# Side-chain swaps in a nanobody against a stress responsive alpha-beta barrel protein

Target, the stress responsive alpha-beta barrel domain-containing protein from Vandammella animalimorsus: MQLHIVLMAFHATPSDELQQHIDTAFRRMPALCEGLLRYELVKNHSSTSAQYSHALLSVFASPGHLSAYRVSPEHDALMQLLKPHVREIVVLDTPWPASLSTLPA

Starting nanobody (VHH): QVQLVESGGGLVQAGGSLRLSCAASGYISSIRFMGWYRQAPGKERELVAGIFSRSGYRYYADSVKGRFTISRDNAKNTVYLQMNSLKPEDTAVYYCAALTYGANRFDYWGQGTQVTVSS

Modelled complex:
């Protein structure tokens, strides 16, 4: 399994309308992209690095599924939606740690 | 709605084999991934194996690779988990679970079937 985490900092707090549009776009991705076992847009509740207000938490069945996702038209469309609004991202990609059990429910 | 019914659990000696079955019914066309979780006493549920509906790609946890085989009978809407070379560490309740196309987490679960591997 492959863990893919993306922290996002926005130029400004998304409006309610923009937030709903973003939520809808992320929610559609598991149906459009093969190999997703988890795919959740969450809010960051940390007081440290609070500028990264949102995070994608995702788990792919394999590194190959993550690679295919990154070059997919669906991913490109998601990036085009986000590009005017997102100032900065930070990406963590790691194999699912062997010291953790398999993906919890 | 999707319904999942497991069968095939039981007691087996270490080194033995069992075959689990999970029959799916209802809105089965909505399923994008179907597989097996297990839960040992005092532990969280963990994904063991599964199969993607479109590609047929088979996922296995590292702890079961080479010992467990997942397969699918599309005519019966059933997935099978062939468990060979069983170890006492494989002792758990095994749950069939499904991901639908609209879900970001497993949204349908069976009732579970007990697998006990004696040393």
């Amino acid at each position: 399994m492959q863990l893919h985490i993306v922290l996002m900092a926005f130029h400004a707090t998304p409006s309610d309308e923009l937030q709903q549009h973003i939520d809808t776009a992320f929610r559609r991705m598991p149906a459009l992209c093969e190999g997703l076992l988890r795919y959740e847009l969450v809010k960051n509740h940390s007081s440290t690095s609070a500028q990264y207000s949102h995070a994608l938490l995702s788990v792919f069945a394999s590194p190959g599924h993550l690679s295919a996702y990154r070059v997919s038209p669906e991913h490109d469309a998601l990036m085009q939606l986000l590009k005017p609004h997102v100032r900065e991202i930070v990406v963590l990609d790691t194999p699912w740690p062997a010291s953790l059990s398999t993906l919890p429910a | 709605q999707v319904q999942l019914v497991e069968s095939g659990g039981g007691l087996v000696q270490a080194g033995g084999s069992l075959r689990l079955s999970c029959a799916a019914s209802g809105y089965i066309s909505s399923i994008r991934f179907m597989g097996w979780y297990r839960q040992a006493p005092g532990k969280e549920r963990e994904l063991v194996a599964g199969i993607f509906s479109r590609s047929g790609y088979r996922y296995y946890a590292d702890s079961v690779k080479g010992r467990f085989t997942i397969s699918r009978d599309n005519a019966k809407n059933t997935v099978y988990l062939q468990m060979n070379s069983l170890k006492p560490e494989d002792t758990a309740v095994y749950y069939c679970a499904a991901l639908t196309y609209g879900a970001n987490r497993f949204d349908y679960w069976g009732q579970g079937t007990q697998v006990t591997v004696s040393s």

The site covers a target strand, Leu37 to Glu40, and the helix and loop before it, including Pro30, Ala31 and Glu34. It extends to target Met1, Ala61, His65 and the C-terminal residues.

Numbering is sequential along each chain, and residues belong to the nanobody unless marked as the target's. Every structure comes from a prediction model and every effect from comparing predicted interfaces, so nothing here is measured. Each candidate is made from and compared with the parent sequence, the best design up to that point.

## Candidate 1

The swaps F33M (CDR1), F52Y and Y59T (CDR2) and N104S (CDR3) are predicted to impair binding severely. In the parent, Phe33 and Phe52 both cover target Leu37. Disturbing that hydrophobic cluster may be costly, but the candidate cannot be placed reliably enough to tell.

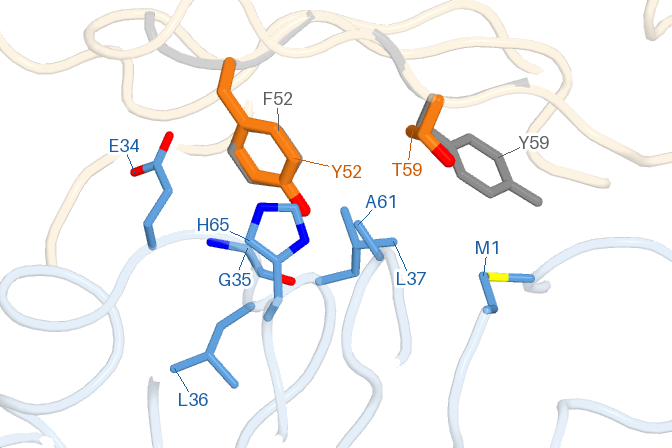
F52Y and Y59T near target Met1, Leu37 and Ala61, with old side chains gray, new ones orange and target residues blue. The close-ups each come from a single predicted structure, whose polar contacts are dashed; some don't hold up in repeat predictions, and the text doesn't count them.

## Candidate 2

With F52Y, Y57V and Y59F in CDR2 and F106D in CDR3, the modelled interaction gets much weaker. Phe52 originally lies against target Glu34, Gly35, Leu37 and Ala61, where an added hydroxyl might fit poorly. No dependable complex emerges, and any of the swaps could be responsible.

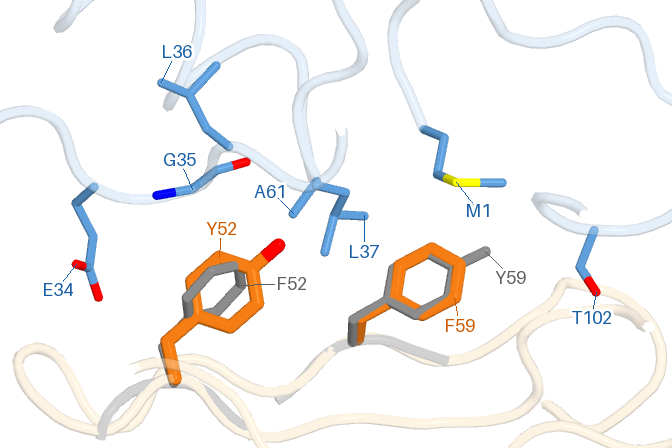
F52Y and Y59F beside target Met1, Glu34, Leu37 and Ala61.

## Candidate 3

Y57Q alone, in CDR2, is computed to be strongly unfavorable. Tyr57 rests against target His65, whereas with glutamine the whole binding position becomes uncertain. A flexible amide probably cannot replace the ring's broad packing surface.

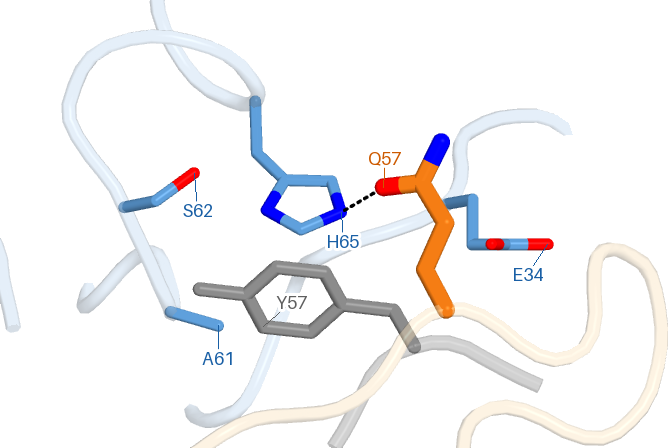
Y57Q with target Ala61, Ser62 and His65.

## Candidate 4

The CDR2 swap Y59E is expected to give a far weaker binder. Tyr59 contacts target Met1, and a carboxylate plausibly suits that nonpolar side chain poorly, although the glutamate's own contacts are unresolved.

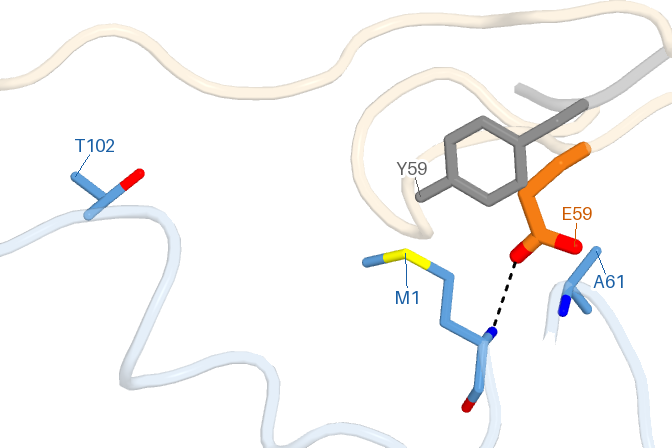
Y59E with target Met1, Ala61 and Thr102.

## Candidate 5

Combining R58L in CDR2 with N104T, R105Y and D107E in CDR3 is predicted to impair binding. Thr104 loses the hydrogen bond from Asn104 to the backbone of target Tyr39. Tyr105 leans on target Arg38 but gives up arginine's salt bridge to target Glu40 and hydrogen bond to target Ala105.

Glu107 gains a salt bridge with target Arg38, apparently too little to compensate. Position 58 stays out of steady contact, while framework Glu46 and Leu47 lose packing against the target's tail.

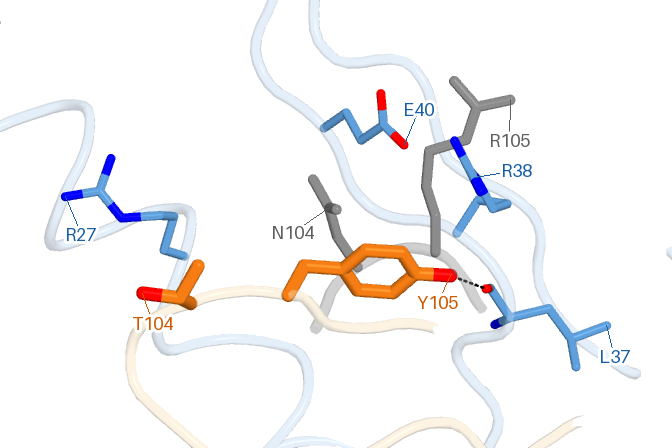
R105Y and N104T near target Arg27, Arg38 and Glu40.

## Candidate 6

A candidate carrying F33W in CDR1 and L99M, N104F and R105Y in CDR3 is predicted to bind far worse. Two residues touching target Leu37, Phe33 and Leu99, change shape, and rings replace the polar groups that reach target Tyr39 and Glu40. Either change could matter, as the new arrangement is uncertain.

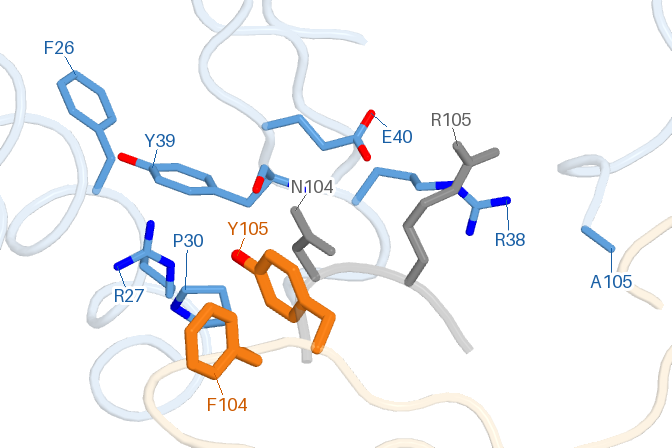
R105Y and N104F around target Arg38, Tyr39 and Glu40.

## Candidate 7

R32Y in CDR1, together with L99K, Y101Q and R105N in CDR3, is computed to be highly unfavorable. The parent's Arg32 touches target Pro30 and hydrogen-bonds to the backbone of target Leu36. Losing that bond or putting lysine's charge beside target Leu37 could hurt, but there is no trustworthy structure to check.

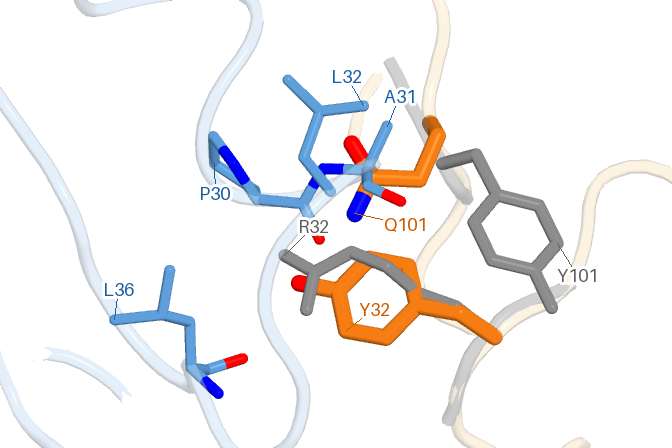
Y101Q and R32Y beside target Pro30, Ala31 and Leu36.

## Candidate 8

The modelled interaction gets far weaker with R54A and Y57N in CDR2 and Y101P and A103Y in CDR3. Arg54 and Tyr101 both meet target Ala31 in the parent; their replacements cannot be located with confidence. Removing the Tyr57 ring echoes candidate 3, and proline may also constrain CDR3.

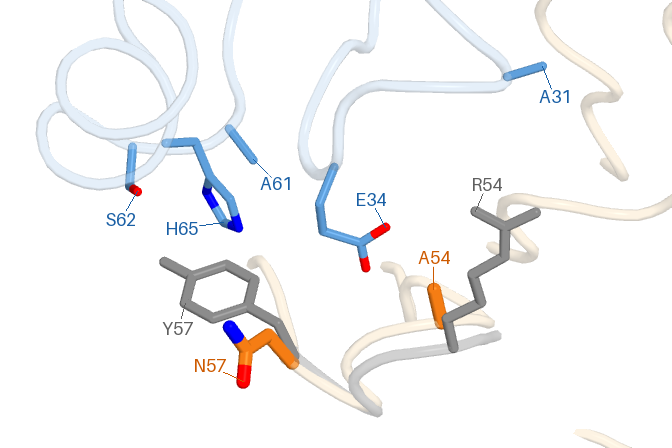
Y57N and R54A near target Ala31, Glu34 and His65.

## Candidate 9

R58A in CDR2 plus L99S, Y101R and D107G in CDR3 is expected to make a weaker binder. Arg101 preserves packing against target Ala31, and positions 58 and 107 have no lasting contact before or after. The likeliest cost is the small, polar Ser99, which no longer reaches target Leu37.

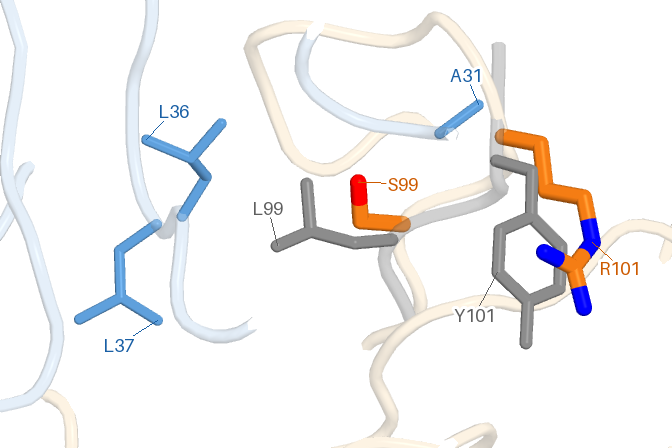
Y101R and L99S with target Ala31, Leu36 and Leu37.

## Candidate 10

Y57S and Y59T in CDR2, with Y101L and N104F in CDR3, are predicted to impair binding greatly. The new contacts are unclear. However, serine lacks the ring that meets target His65, and phenylalanine's side chain cannot hydrogen-bond to target Tyr39, so both are plausible causes.

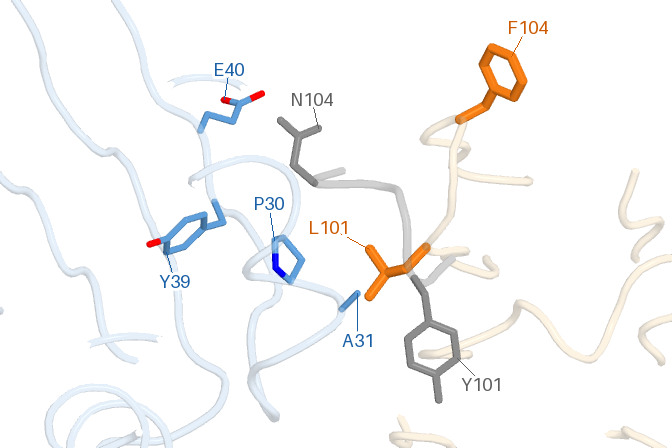
N104F and Y101L beside target Pro30, Ala31 and Tyr39.

## Candidate 11

With R54T in CDR2 and Y101W, N104V and F106M in CDR3, the nanobody is predicted to bind much worse. The side chains that hydrogen-bond to the backbones of target Ala31 and Tyr39 are both replaced, which may be why no reliable binding position is found.

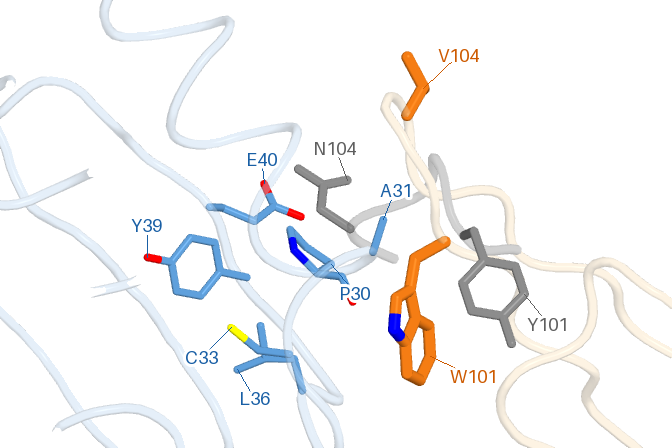
Y101W and N104V near target Ala31, Leu36 and Tyr39.

## Candidate 12

Y59V in CDR2, with Y101L, R105K and F106V in CDR3, is predicted to improve binding. Position 59 moves its contact from target Met1 to target Ala61, a good nonpolar match for valine. Tyr57 also reaches target Ala61, and framework Leu47 leaves target Leu37 and Leu103 for target Met1.

Leu101 and Asn104 gain backbone-to-backbone hydrogen bonds with target Ala31 and Tyr39, respectively. Lys105 lies against target Arg38 despite their like charges, without arginine's bonds to target Glu40 and Ala105. Val106 drops a marginal contact with target Arg38. A closer overall fit may explain the gain, but no swap can be credited alone. All four enter the parent sequence.

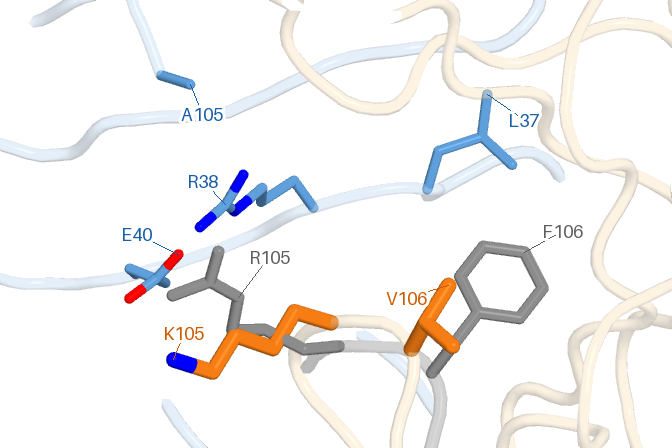
R105K and F106V with target Leu37, Arg38 and Glu40.

## Candidate 13

L99I, in CDR3, is computed to be favorable. Both isomers touch target Leu37, but isoleucine branches nearer the backbone and may seat the loop better. Asn104 gains a further hydrogen bond to the backbone of target Tyr39 while losing contact with target Glu40, and Leu101 loses its bond to target Ala31. The swap joins the parent sequence.

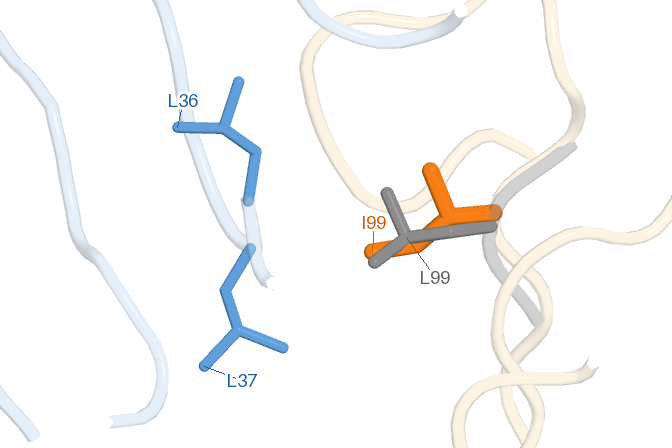
L99I beside target Leu36 and Leu37.

## Candidate 14

V59Y in CDR2 and I99R, N104S and K105G in CDR3 make the modelled interaction much weaker. Arginine brings charge to a position facing target Leu37, serine shortens the reach toward target Tyr39, and glycine removes the salt bridge that Lys105 now makes with target Glu40. These are only likely costs, since the candidate's placement is unreliable.

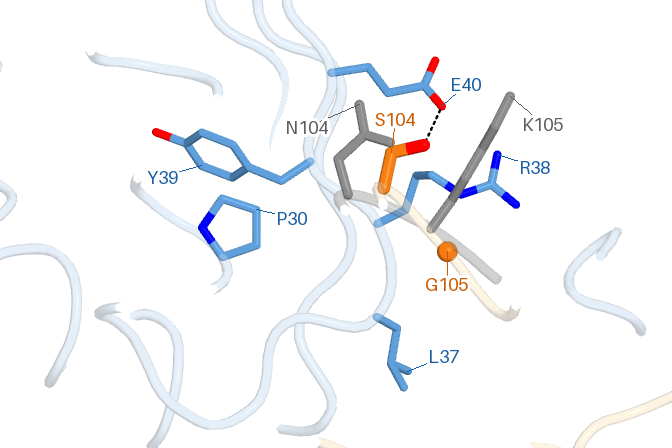
N104S and K105G near target Arg38, Tyr39 and Glu40.

## Candidate 15

The single CDR1 swap F33G is expected to yield a much weaker binder. This position loses its contact with target Leu37 and the nanobody shifts, giving up packing against target Met1, Glu34 and Ser101. The phenyl ring thus appears to help orient the whole interface.

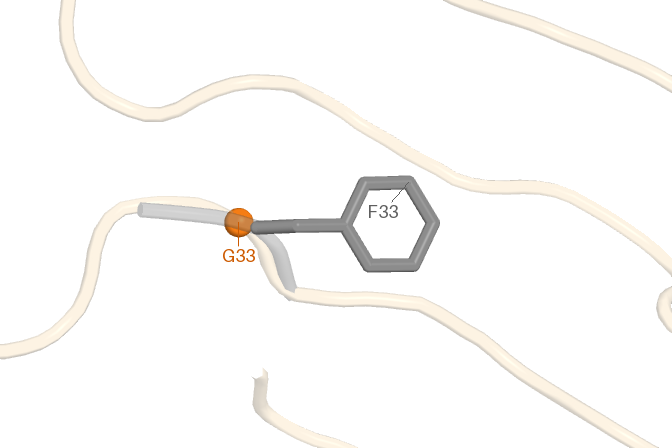
F33G, with no target residue near enough to be drawn.

## Candidate 16

With S55L in CDR2, the candidate is predicted to bind worse. Ser55 hydrogen-bonds to target Glu34 through both backbone and hydroxyl, whereas leucine only touches it. Val59 also loses target Ala61. A new salt bridge from Arg54 to target Glu34 seems insufficient to offset these losses.

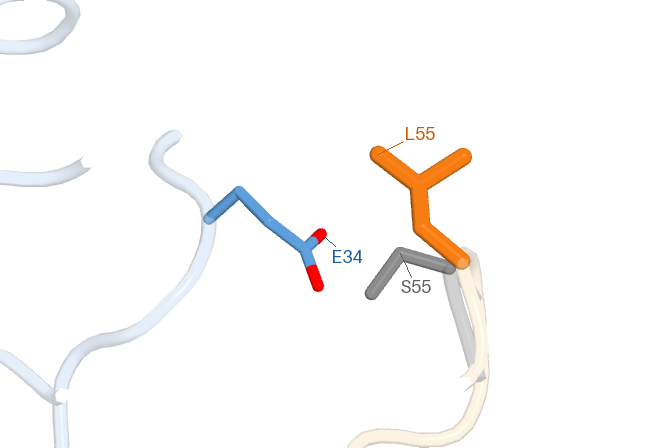
S55L beside target Glu34.

## Candidate 17

R32K (CDR1), F52S and Y57Q (CDR2) and N104D (CDR3) are computed to be very unfavorable. Both rings contacting target Ala61 disappear, and aspartate lacks the amide donor that can bond to the backbone of target Tyr39. The resulting complex is uncertain, though Y57Q alone is already costly in candidate 3.

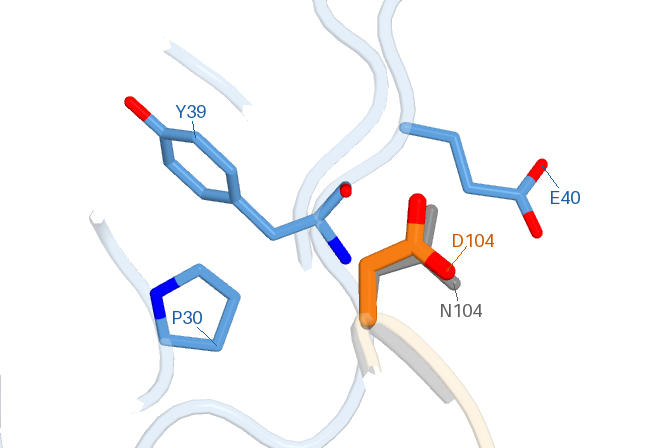
N104D with target Pro30, Tyr39 and Glu40.

## Final design and what the target favors

The best design is candidate 13: QVQLVESGGGLVQAGGSLRLSCAASGYISSIRFMGWYRQAPGKERELVAGIFSRSGYRVYADSVKGRFTISRDNAKNTVYLQMNSLKPEDTAVYYCAAITLGANKVDYWGQGTQVTVSS

It carries Y59V, L99I, Y101L, R105K and F106V. Its interface is modelled with confidence, and it is predicted to bind far better than the starting nanobody.

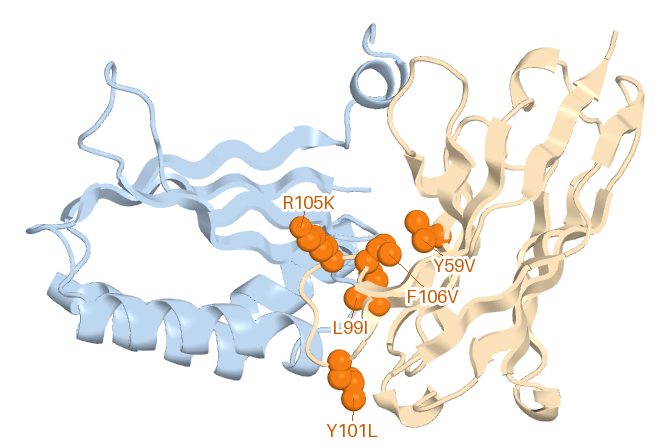
The final complex, with the target pale blue, the nanobody pale orange and side chains that differ from the start as orange spheres.

The predictions favor hydrophobic cover for target Leu37, supplied by Phe33, Phe52 and Ile99, with isoleucine preferred over leucine. They also favor the Tyr57 ring against target His65 and a nonpolar residue at 59, although valine's benefit is seen only alongside other swaps.

Around this core, the favored design places polar groups: Ser55 at target Glu34, Arg32 and Asn104 at the backbones of target Leu36 and Tyr39, and Lys105 at target Glu40. Of these, only Ser55 is tested alone.

The clearest changes to avoid, by prediction, are glycine at 33, leucine at 55, glutamine at 57 and glutamate at 59. Combined swaps also argue, less firmly, against polar or charged residues at 99 and against replacing Phe52 or Asn104.